Researcher: The chemical problem here is a mixed surface. The target is the glucose-specific EIICBA component of the PTS, the system many bacteria use to import and phosphorylate sugars, in its Lactiplantibacillus form. The site sets acids beside methionines, valines and a pair of histidines, so a binder has to answer negative charge and cover greasy side chains at once. The binder is a 63-residue minibinder of three helices.

Target sequence: MFGFKKKPVSLDLKAIASGKMVPITQVPDEVFAQKMMGDGFAIEPTQGTITAPADGEIKTLADTKHAVMMTTSDGLELLLHLGLDTVELDGKPFDALIKIGDKVKAGTPLVTMDLEAIRAAGKKATVITVVTNMDKVANIEVNSTENVTAMDTVVKITLS

Starting binder: SEERKKRYKYIIKKFKKKEPEYKNFDKKLATKFLIELGLRTSEAEELIELLGKEVKKYAKKNQ

Structure prediction before any mutation:
Amino acid sequence: MFGFKKKPVSLDLKAIASGKMVPITQVPDEVFAQKMMGDGFAIEPTQGTITAPADGEIKTLADTKHAVMMTTSDGLELLLHLGLDTVELDGKPFDALIKIGDKVKAGTPLVTMDLEAIRAAGKKATVITVVTNMDKVANIEVNSTENVTAMDTVVKITLS
Amino acid sequence: SEERKKRYKYIIKKFKKKEPEYKNFDKKLATKFLIELGLRTSEAEELIELLGKEVKKYAKKNQ
Repeated sequence: MFGFKKKPVSLDLKAIASGKMVPITQVPDEVFAQKMMGDGFAIEPTQGTITAPADGEIKTLADTKHAVMMTTSDGLELLLHLGLDTVELDGKPFDALIKIGDKVKAGTPLVTMDLEAIRAAGKKATVITVVTNMDKVANIEVNSTENVTAMDTVVKITLS
Repeated sequence: SEERKKRYKYIIKKFKKKEPEYKNFDKKLATKFLIELGLRTSEAEELIELLGKEVKKYAKKNQ
């Protein structure tokens, strides 16, 4: 009955930075670690340029530029959260390269982070990618590669 | 600004979608949730206070 089964639609998510992969459950922030925001992954970055993990549209940019939300071309809603407790830095270590409504492709630079300034302020620079509309997700598979380069495929999502 | 209003509206929509799952939510945790979605701390605190007042008003009306 080959012709009756709908092919699963899948989407790759790219690493938003170069660095060390961190399972979402190991992020030292209970909102993320308990998957209250959704499922995803984190990276401890080695460079401060943050890039889009997929093709899509920018839906929000925090006033303090520490968080970006976007919708992918396939309808996933993503939160990119930049550092932990970095809202307290009042936007100082961030420079936004996009605005609300911009269409982006995977790899488009979104925000620069001053990693040295963040760490000097006593904050972790951990960058987090989560899917906030998990009802659209049938399966999420996170690659176990310890170190990644920006644009490496790190997550495969199968849509519901 | 229009950008701020759009951001706030989108964040409120995301929060309200989760609210039925957290009927008796911890105020501190709900505030952190809003901050992580991209609100400033003061914005998140104001929104949580407004939501608390709205719940009290609704409870009175339905007595």

Modeller: Everything said here about structure or binding is computed; none of it has been measured. The starting binder is the first incumbent, and a design replaces it only if its predicted binding is better.

Researcher: Take L to Y at position 39, in the binder's loop after helix 2. L39 only grazes target H66 and V87. Does this variant bind the target less well than the incumbent?

Modeller: Yes, far less well by prediction, so the incumbent stays. The variant settles into no reliable pose, so there are no new contacts to read. Perhaps the larger, more polar tyrosine doesn't suit this spot, but the contacts can't confirm it.

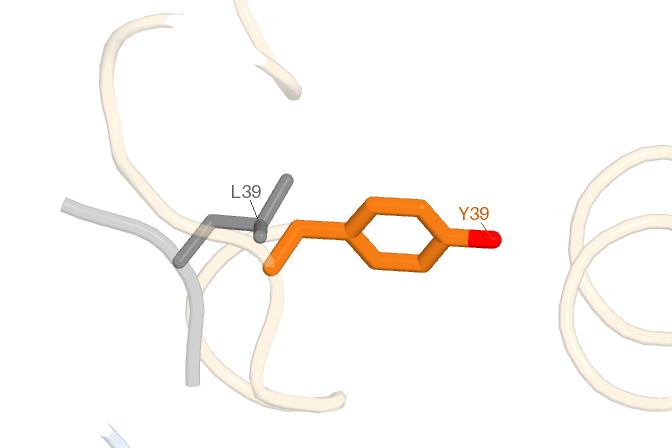
L to Y at position 39, with the old side chain in gray and the new one in orange; no target residue, which would be blue, is close enough to be drawn. The close-ups each come from a single predicted structure, whose polar contacts are dashed; the text follows the consensus of the predictions, so the two can differ.

Researcher: Next, two mutations in helix 1: R to K at position 4 and R to M at position 7. R4 has a salt bridge with target D63. R7 has one too, and also lies against T60 and A62. Would the pair make the binder better?

Modeller: Probably not; it looks far worse, and the incumbent stays. The predicted placement is too uncertain to give contacts. K4 keeps its positive charge but M7 gives one up, so a weaker answer to D63 is a plausible reason. The two mutations can't be separated.

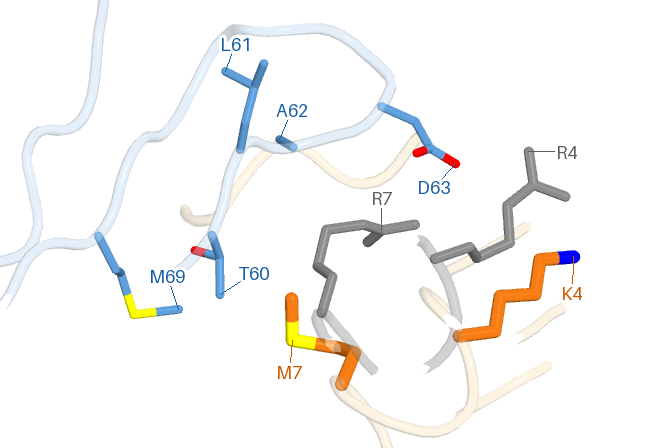
R to M at position 7 and R to K at position 4, the variant laid onto the earlier design's pose, with target T60, L61, A62, D63 and M69.

Researcher: Now K to H at position 18 and E to L at position 19, at the end of helix 1. K18 just brushes target M36, and E19 has no steady contact. What is the net effect on binding?

Modeller: A net gain in predicted binding, so this design becomes the incumbent, carrying H18 and L19. H18 now rests on target M37, while L19 still touches nothing steadily. I11 loses its packing on M69. An uncharged ring may suit a methionine better than lysine does, though the gain belongs to the pair.

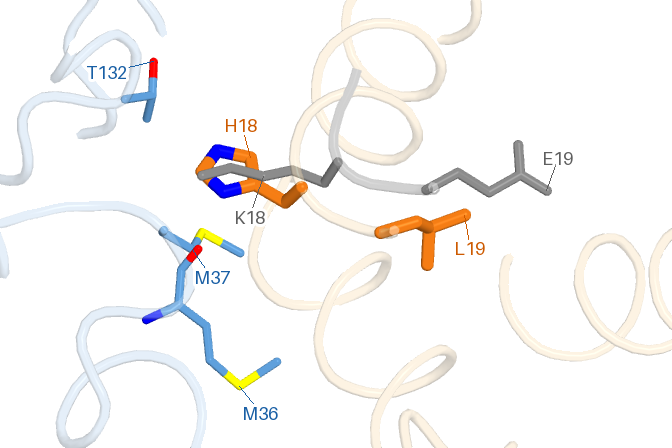
K to H at position 18 and E to L at position 19, with target M36, M37 and T132.

Researcher: F to Y at position 25, in the loop between helices 1 and 2, comes with L to F at position 29 in helix 2. F25 has no steady target contact; L29 packs against E30 and M36. What do they do to binding?

Modeller: They weaken it, by prediction, and the incumbent stays. No trustworthy pose emerges, so the contacts don't explain the loss or say which mutation matters more.

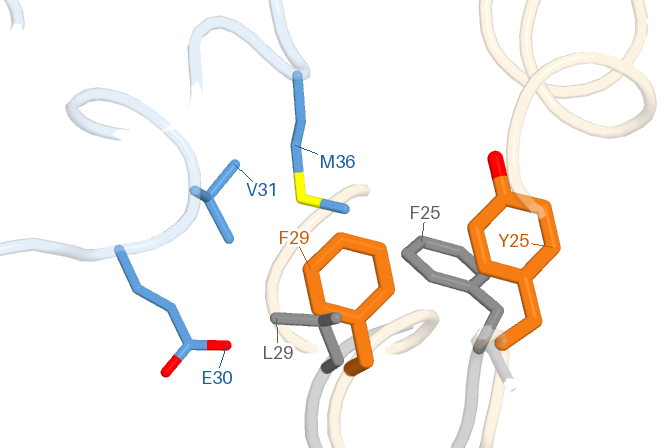
L to F at position 29 and F to Y at position 25, with target E30, V31 and M36.

Researcher: Four mutations together: R to Q at 7, L to R at 29, E to D at 36 and R to L at 40. R7 pairs with target D63, and R40, in the loop after helix 2, pairs with D90. L29 covers E30 and M36. E36 hydrogen-bonds to H81 and packs on V31, F32 and M37, but sits near the like-charged D29 and D85. Is this likely to strengthen binding?

Modeller: No, it probably weakens it, and by a lot. The incumbent stays. The pose is unreliable, so blame can't be assigned. One likely contributor is that Q7 and L40 remove two positive charges that face target acids.

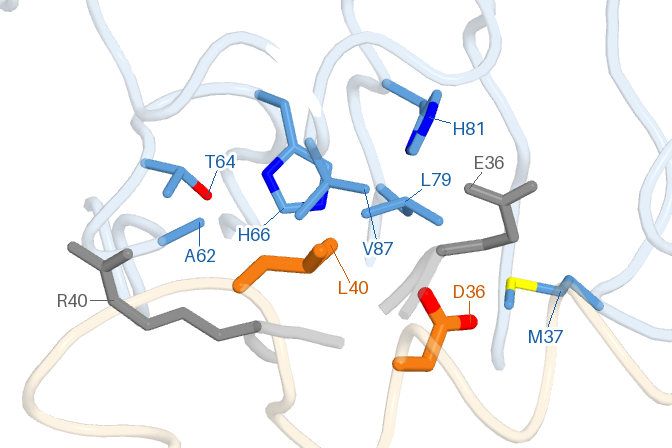
E to D at position 36 and R to L at position 40, the variant laid onto the earlier design's pose, with target M37, A62, T64, H66, L79, H81 and V87.

Researcher: K to P at position 17 and H to N at position 18, both in helix 1. K17 has a salt bridge with target D135, and H18 packs on M37. Would they tighten or loosen the grip on the target?

Modeller: Loosen it, by prediction; the incumbent keeps K17 and H18. The model finds no dependable pose. Proline fits poorly within a helix and also gives up lysine's charge, which may be enough to explain the loss, but the effect of N18 is not isolated.

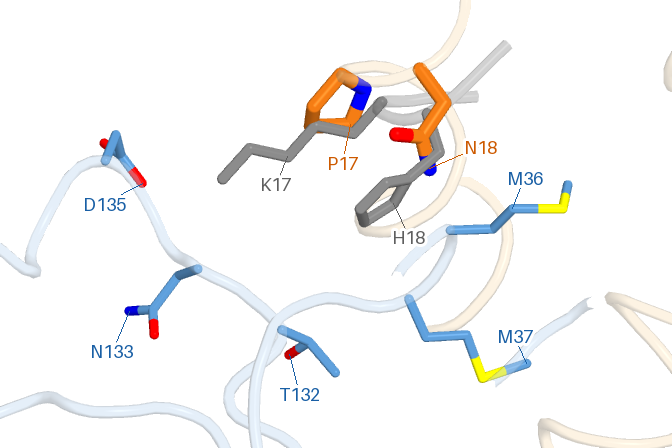
H to N at position 18 and K to P at position 17, with target M36, M37, T132, N133 and D135.

Researcher: F to A at position 33, in helix 2, with G to Q at position 38, in the loop that follows. F33 packs on target V31, M36 and M37. G38 has only slight contact with A62, D63, H66 and A67. Does this variant bind less well than the incumbent?

Modeller: Yes, much less well as predicted, and the incumbent stays. Its pose can't be trusted. Alanine is too small to cover what phenylalanine covered, and glutamine adds bulk where there was none; either could be at fault.

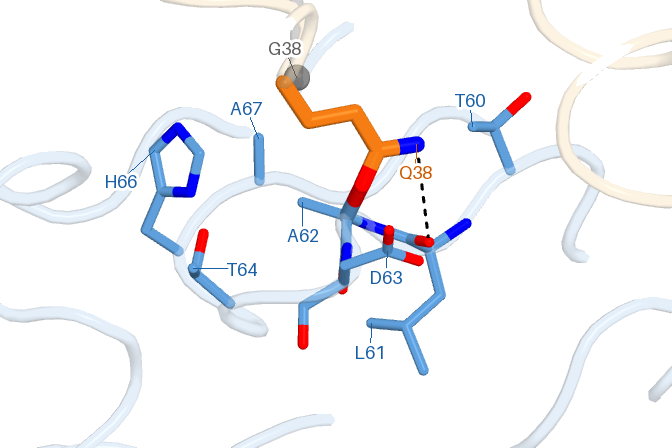
G to Q at position 38, with target T60, L61, A62, D63, T64, H66 and A67.

Researcher: Then F to S at position 33 alone, with the same three target residues, V31, M36 and M37, under the old side chain. Would that make the binder better?

Modeller: Probably not; it looks far worse, and F33 stays in the incumbent. Again there is no firm pose, but this time only one mutation can be responsible. Serine is small and polar, so the likely cost is the greasy cover over those residues.

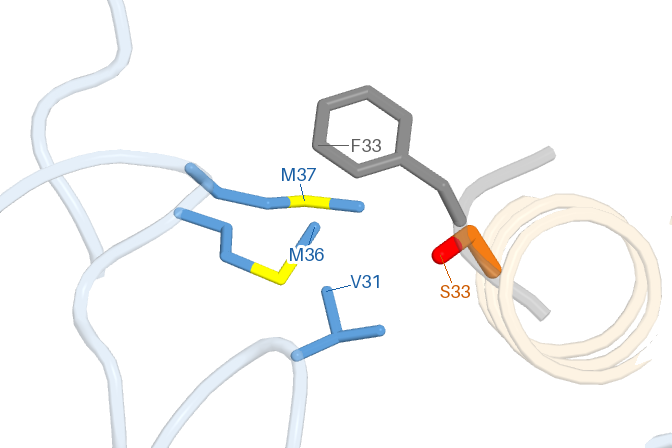
F to S at position 33, the variant laid onto the earlier design's pose, with target V31, M36 and M37.

Researcher: And G to L at position 38 alone, where the glycine lightly touches A62, D63, H66 and A67. What is the net effect?

Modeller: A large net loss in predicted binding. The incumbent keeps G38. The binder's placement becomes uncertain, so contacts can't show why. The simplest inference is size: glycine has no side chain, and leucine may not fit so near the target.

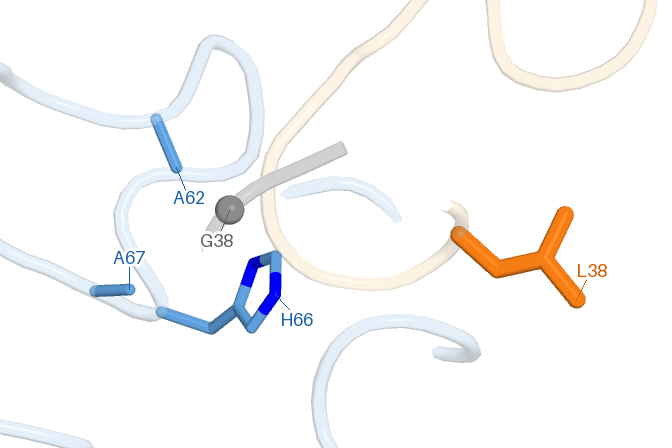
G to L at position 38, the variant laid onto the earlier design's pose, with target A62, H66 and A67.

Researcher: E to H at position 36, on its own. E36 hydrogen-bonds to target H81 through both backbone and side chain and packs on V31, F32, M37 and H81, with D29 and D85 close by. What does the mutation do to binding?

Modeller: It strengthens predicted binding, and H36 joins H18 and L19 in the incumbent. H36 hydrogen-bonds to D29 and packs on it, and keeps the packing on V31, F32, M37 and H81. The hydrogen bonds to H81 go, as do K14's packing on E77 and K32's salt bridge with D85. Removing a negative charge from beside target acids probably outweighs those losses.

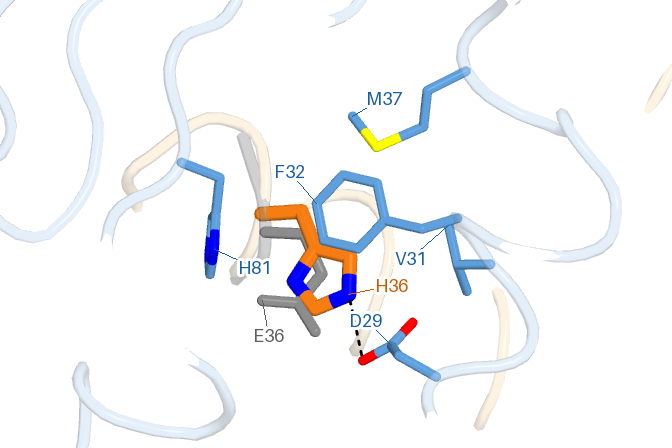
E to H at position 36, with target D29, V31, F32, M37 and H81.

Researcher: K to H at position 17 and L to F at position 37, near the end of helix 2. K17 pairs with target D135; L37 packs on M37 and M69. Is this likely to strengthen binding?

Modeller: No, it probably weakens it, and the incumbent stays. F37 holds M37 and M69 and adds T132, and Y10 gains a hydrogen bond to E77. But H17 only skims T132 and D135, and K14 loses its packing on T132. The lost salt bridge at 17 may matter, though the pair isn't separated.

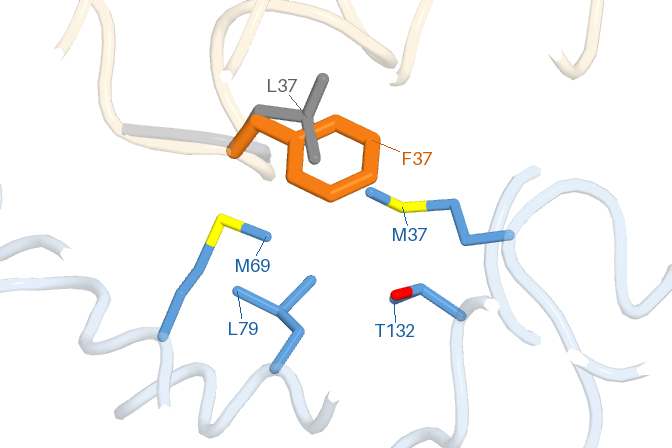
L to F at position 37, with target M37, M69, L79 and T132.

Researcher: I to F at position 11, in helix 1, with L to Y at position 29. I11 grazes target M69, and L29 packs on E30 and M36. Tighter or looser?

Modeller: Looser, by prediction, so the incumbent is unchanged. Y29 keeps E30 and M36 and adds V31, but F11 has no steady contact. Elsewhere R7 loses T60, Y10 loses K59 and K14 loses T132. The bulkier side chains may disturb helix 1's packing, though neither can be singled out.

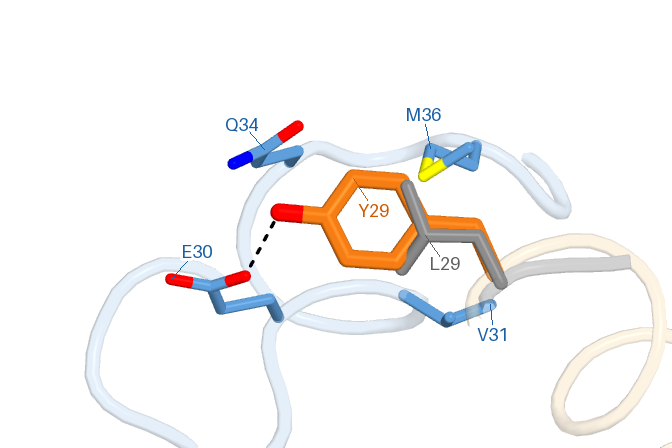
L to Y at position 29, with target E30, V31, Q34 and M36.

Researcher: R to K at position 7 alone. R7 packs on target T60 and has a salt bridge with D63. Does this variant bind less well than the incumbent?

Modeller: No, about as well by prediction. With no gain, the incumbent keeps R7. K7 still packs on T60 and pairs with D63, and its side chain hydrogen-bonds to the backbone of L61. K14 also regains packing on E77. Keeping the positive charge is the likely reason little changes.

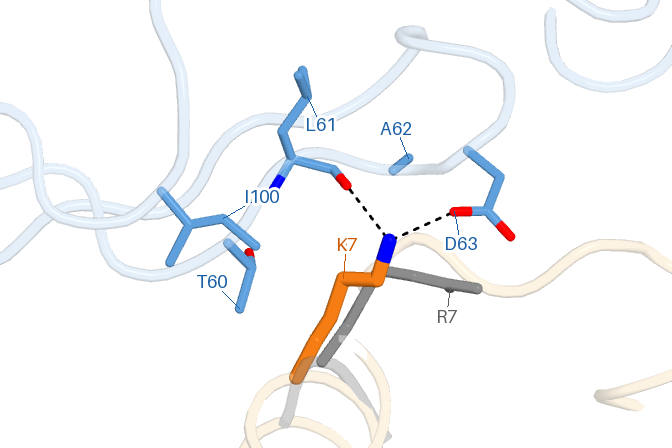
R to K at position 7, with target T60, L61, A62, D63 and I100.

Researcher: Four again: R to M at 7, E to Q at 21, Y to F at 22 and T to I at 41. R7 has its T60 packing and D63 salt bridge. E21 skims M36, Y22 has no steady contact, and T41, at the start of helix 3, barely meets V87. Would these make the binder better?

Modeller: Probably, yes. The design becomes the incumbent, with all four mutations carried forward. M7 packs on target T60, L61 and I100, F22 on M36, and I41 on V87; Q21 still only skims M36. R4 and R40 now both form salt bridges with D63, so that acid is still answered without R7. More greasy contact is the likely gain, but credit goes to the set.

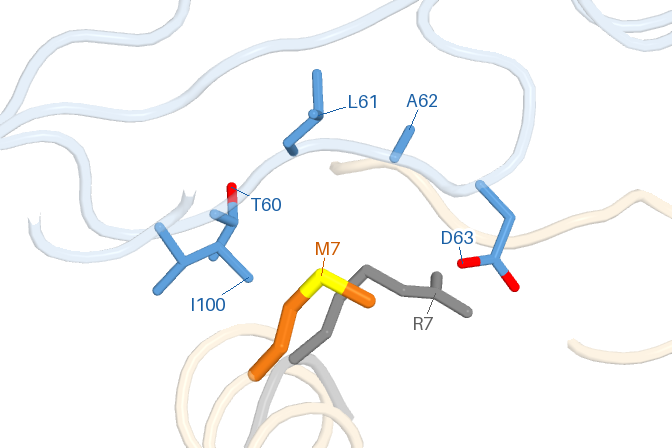
R to M at position 7, with target T60, L61, A62, D63 and I100.

Researcher: E to Y at position 3, near the start of helix 1, where E3 packs on target I100. What is the net effect?

Modeller: No net effect to speak of in the prediction, so the incumbent keeps E3. Y3 packs on the same I100, and an unchanged contact fits an unchanged result.

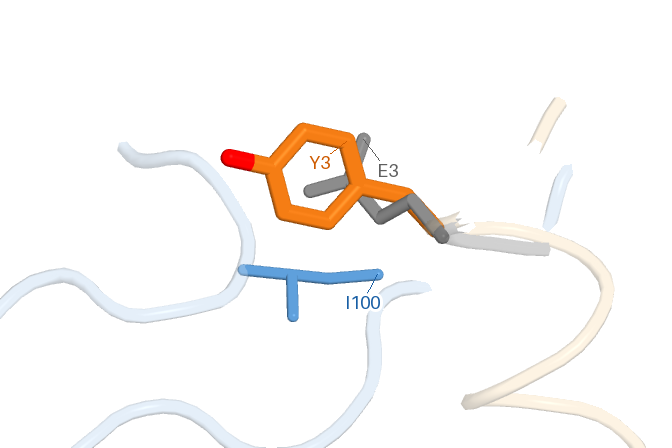
E to Y at position 3, with target I100.

Researcher: R to E at 4, Q to E at 21, L to I at 29 and L to T at 37. R4 pairs with target D63, Q21 skims M36, L29 packs on E30 and M36, and L37 on M37 and M69. What do they do to binding?

Modeller: They weaken it greatly, by prediction, and the incumbent stays. E4 puts a negative charge near D63, and T37 keeps M69 but loses M37. I29 and E21 hold their old contacts. M7 drops L61 and I100, and K14 drops T132. Repulsion at D63 is a likely part of the loss, but only a part of a four-way change.

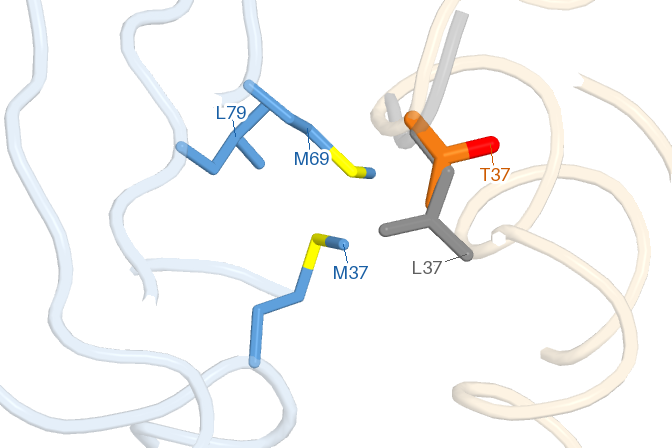
L to T at position 37, with target M37, M69 and L79.

Researcher: R to I at 4, I to V at 11, Q to D at 21 and F to P at 22. The old side chains give the D63 salt bridge, slight contact with T60 and M69, slight contact with M36, and packing on M36, in that order. Is this likely to strengthen binding?

Modeller: No, it probably weakens it severely, and the incumbent stays. None of the four new residues has a steady target contact. L29 gains V31, but M7 again loses L61 and I100, and K14 loses T132. Losing both the charge at 4 and the aromatic ring at 22 probably hurts, in shares that can't be told apart.

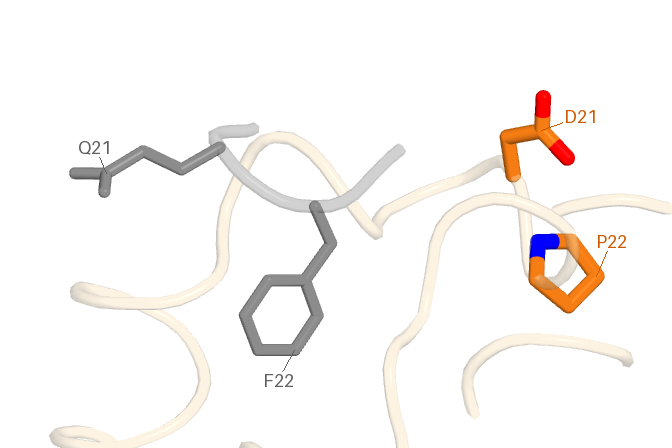
Q to D at position 21 and F to P at position 22, the old binder laid onto the new pose; no target residue is close enough to be drawn.

Researcher: Q to L at position 21 and L to R at position 37. Q21 skims target M36; L37 packs on M37 and M69. Tighten or loosen?

Modeller: Loosen, and markedly, in the prediction. The incumbent stays. L21 touches M36 as lightly as before. R37 packs on M37 and T132 but leaves M69, while R4 loses its salt bridge with D63 and M7 loses L61 and I100. A charge placed among methionines is the likelier culprit, though L21 isn't ruled out.

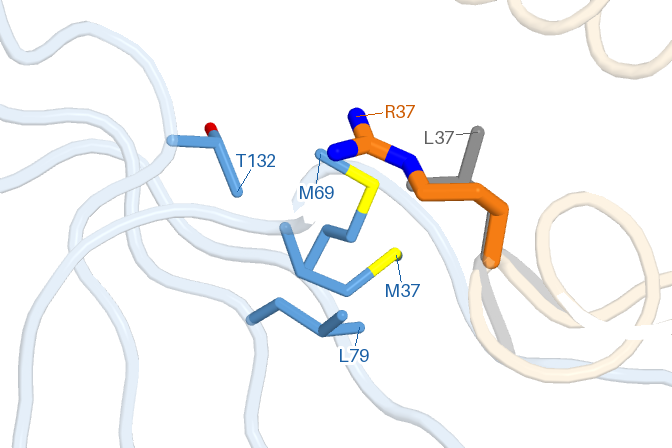
L to R at position 37, with target M37, M69, L79 and T132.

Researcher: Y to R at 10, F to L at 33, L to D at 37 and R to I at 40. Y10 packs on target K59, T60 and M69, F33 on V31, M36 and M37, and L37 on M37 and M69. R40 pairs with D63 and packs on T64. Does this variant bind less well than the incumbent?

Modeller: Yes, far less well by prediction, and the incumbent stands. No dependable pose is left to examine. R10 brings positive charge near target K59 and D37 puts charge on a greasy patch, so both are suspects, but the four can't be untangled.

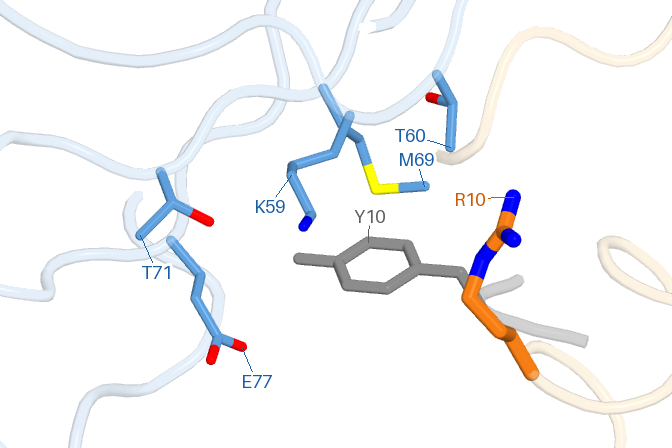
Y to R at position 10, the variant laid onto the earlier design's pose, with target K59, T60, M69, T71 and E77.

Researcher: Which design is best overall?

Modeller: The incumbent that took M7, Q21, F22 and I41 on top of H18, L19 and H36. Its predicted binding is far better than the starting binder's, and its predicted pose is confident.

Final binder: SEERKKMYKYIIKKFKKHLPQFKNFDKKLATKFLIHLGLRISEAEELIELLGKEVKKYAKKNQ

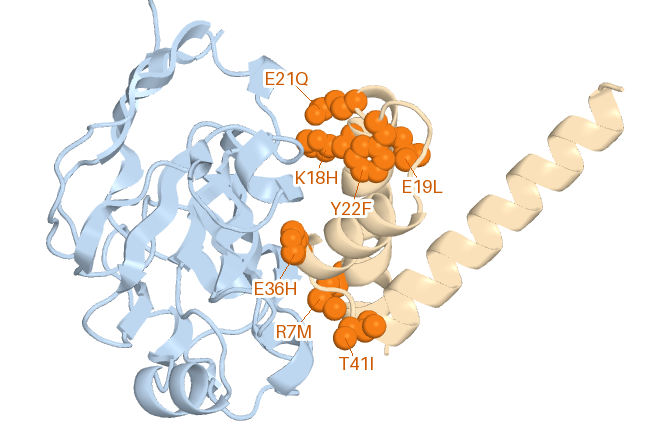
The whole final complex, target in pale blue and binder in pale orange, with the side chains that differ from the start shown as orange spheres.

Researcher: So what does this target want from a binder?

Modeller: The predictions favor a greasy core with positive charge beside the acids. F33 is the clearest anchor: serine alone there is very costly, and alanine and leucine appear only in designs that lose. L37 and L29 should probably stay leucine, since every replacement tried sits in a losing design, though always with other mutations. F22 and I41 add greasy contact with M36 and V87, and Y10 covers T60 and M69.

For charge, keep arginine at 4 and 40, facing D63; all their replacements fall in losing designs, again never alone. Position 7 is more flexible. Lysine matches arginine there, and methionine belongs to the best design, where R4 and R40 still answer D63. At 36, histidine is favored over glutamate on its own evidence, beside D29. Position 3 tolerates glutamate or tyrosine against I100.

What to avoid is extra bulk at G38, tyrosine at L39, negative charge near D63 or D29, and charged side chains over the methionines.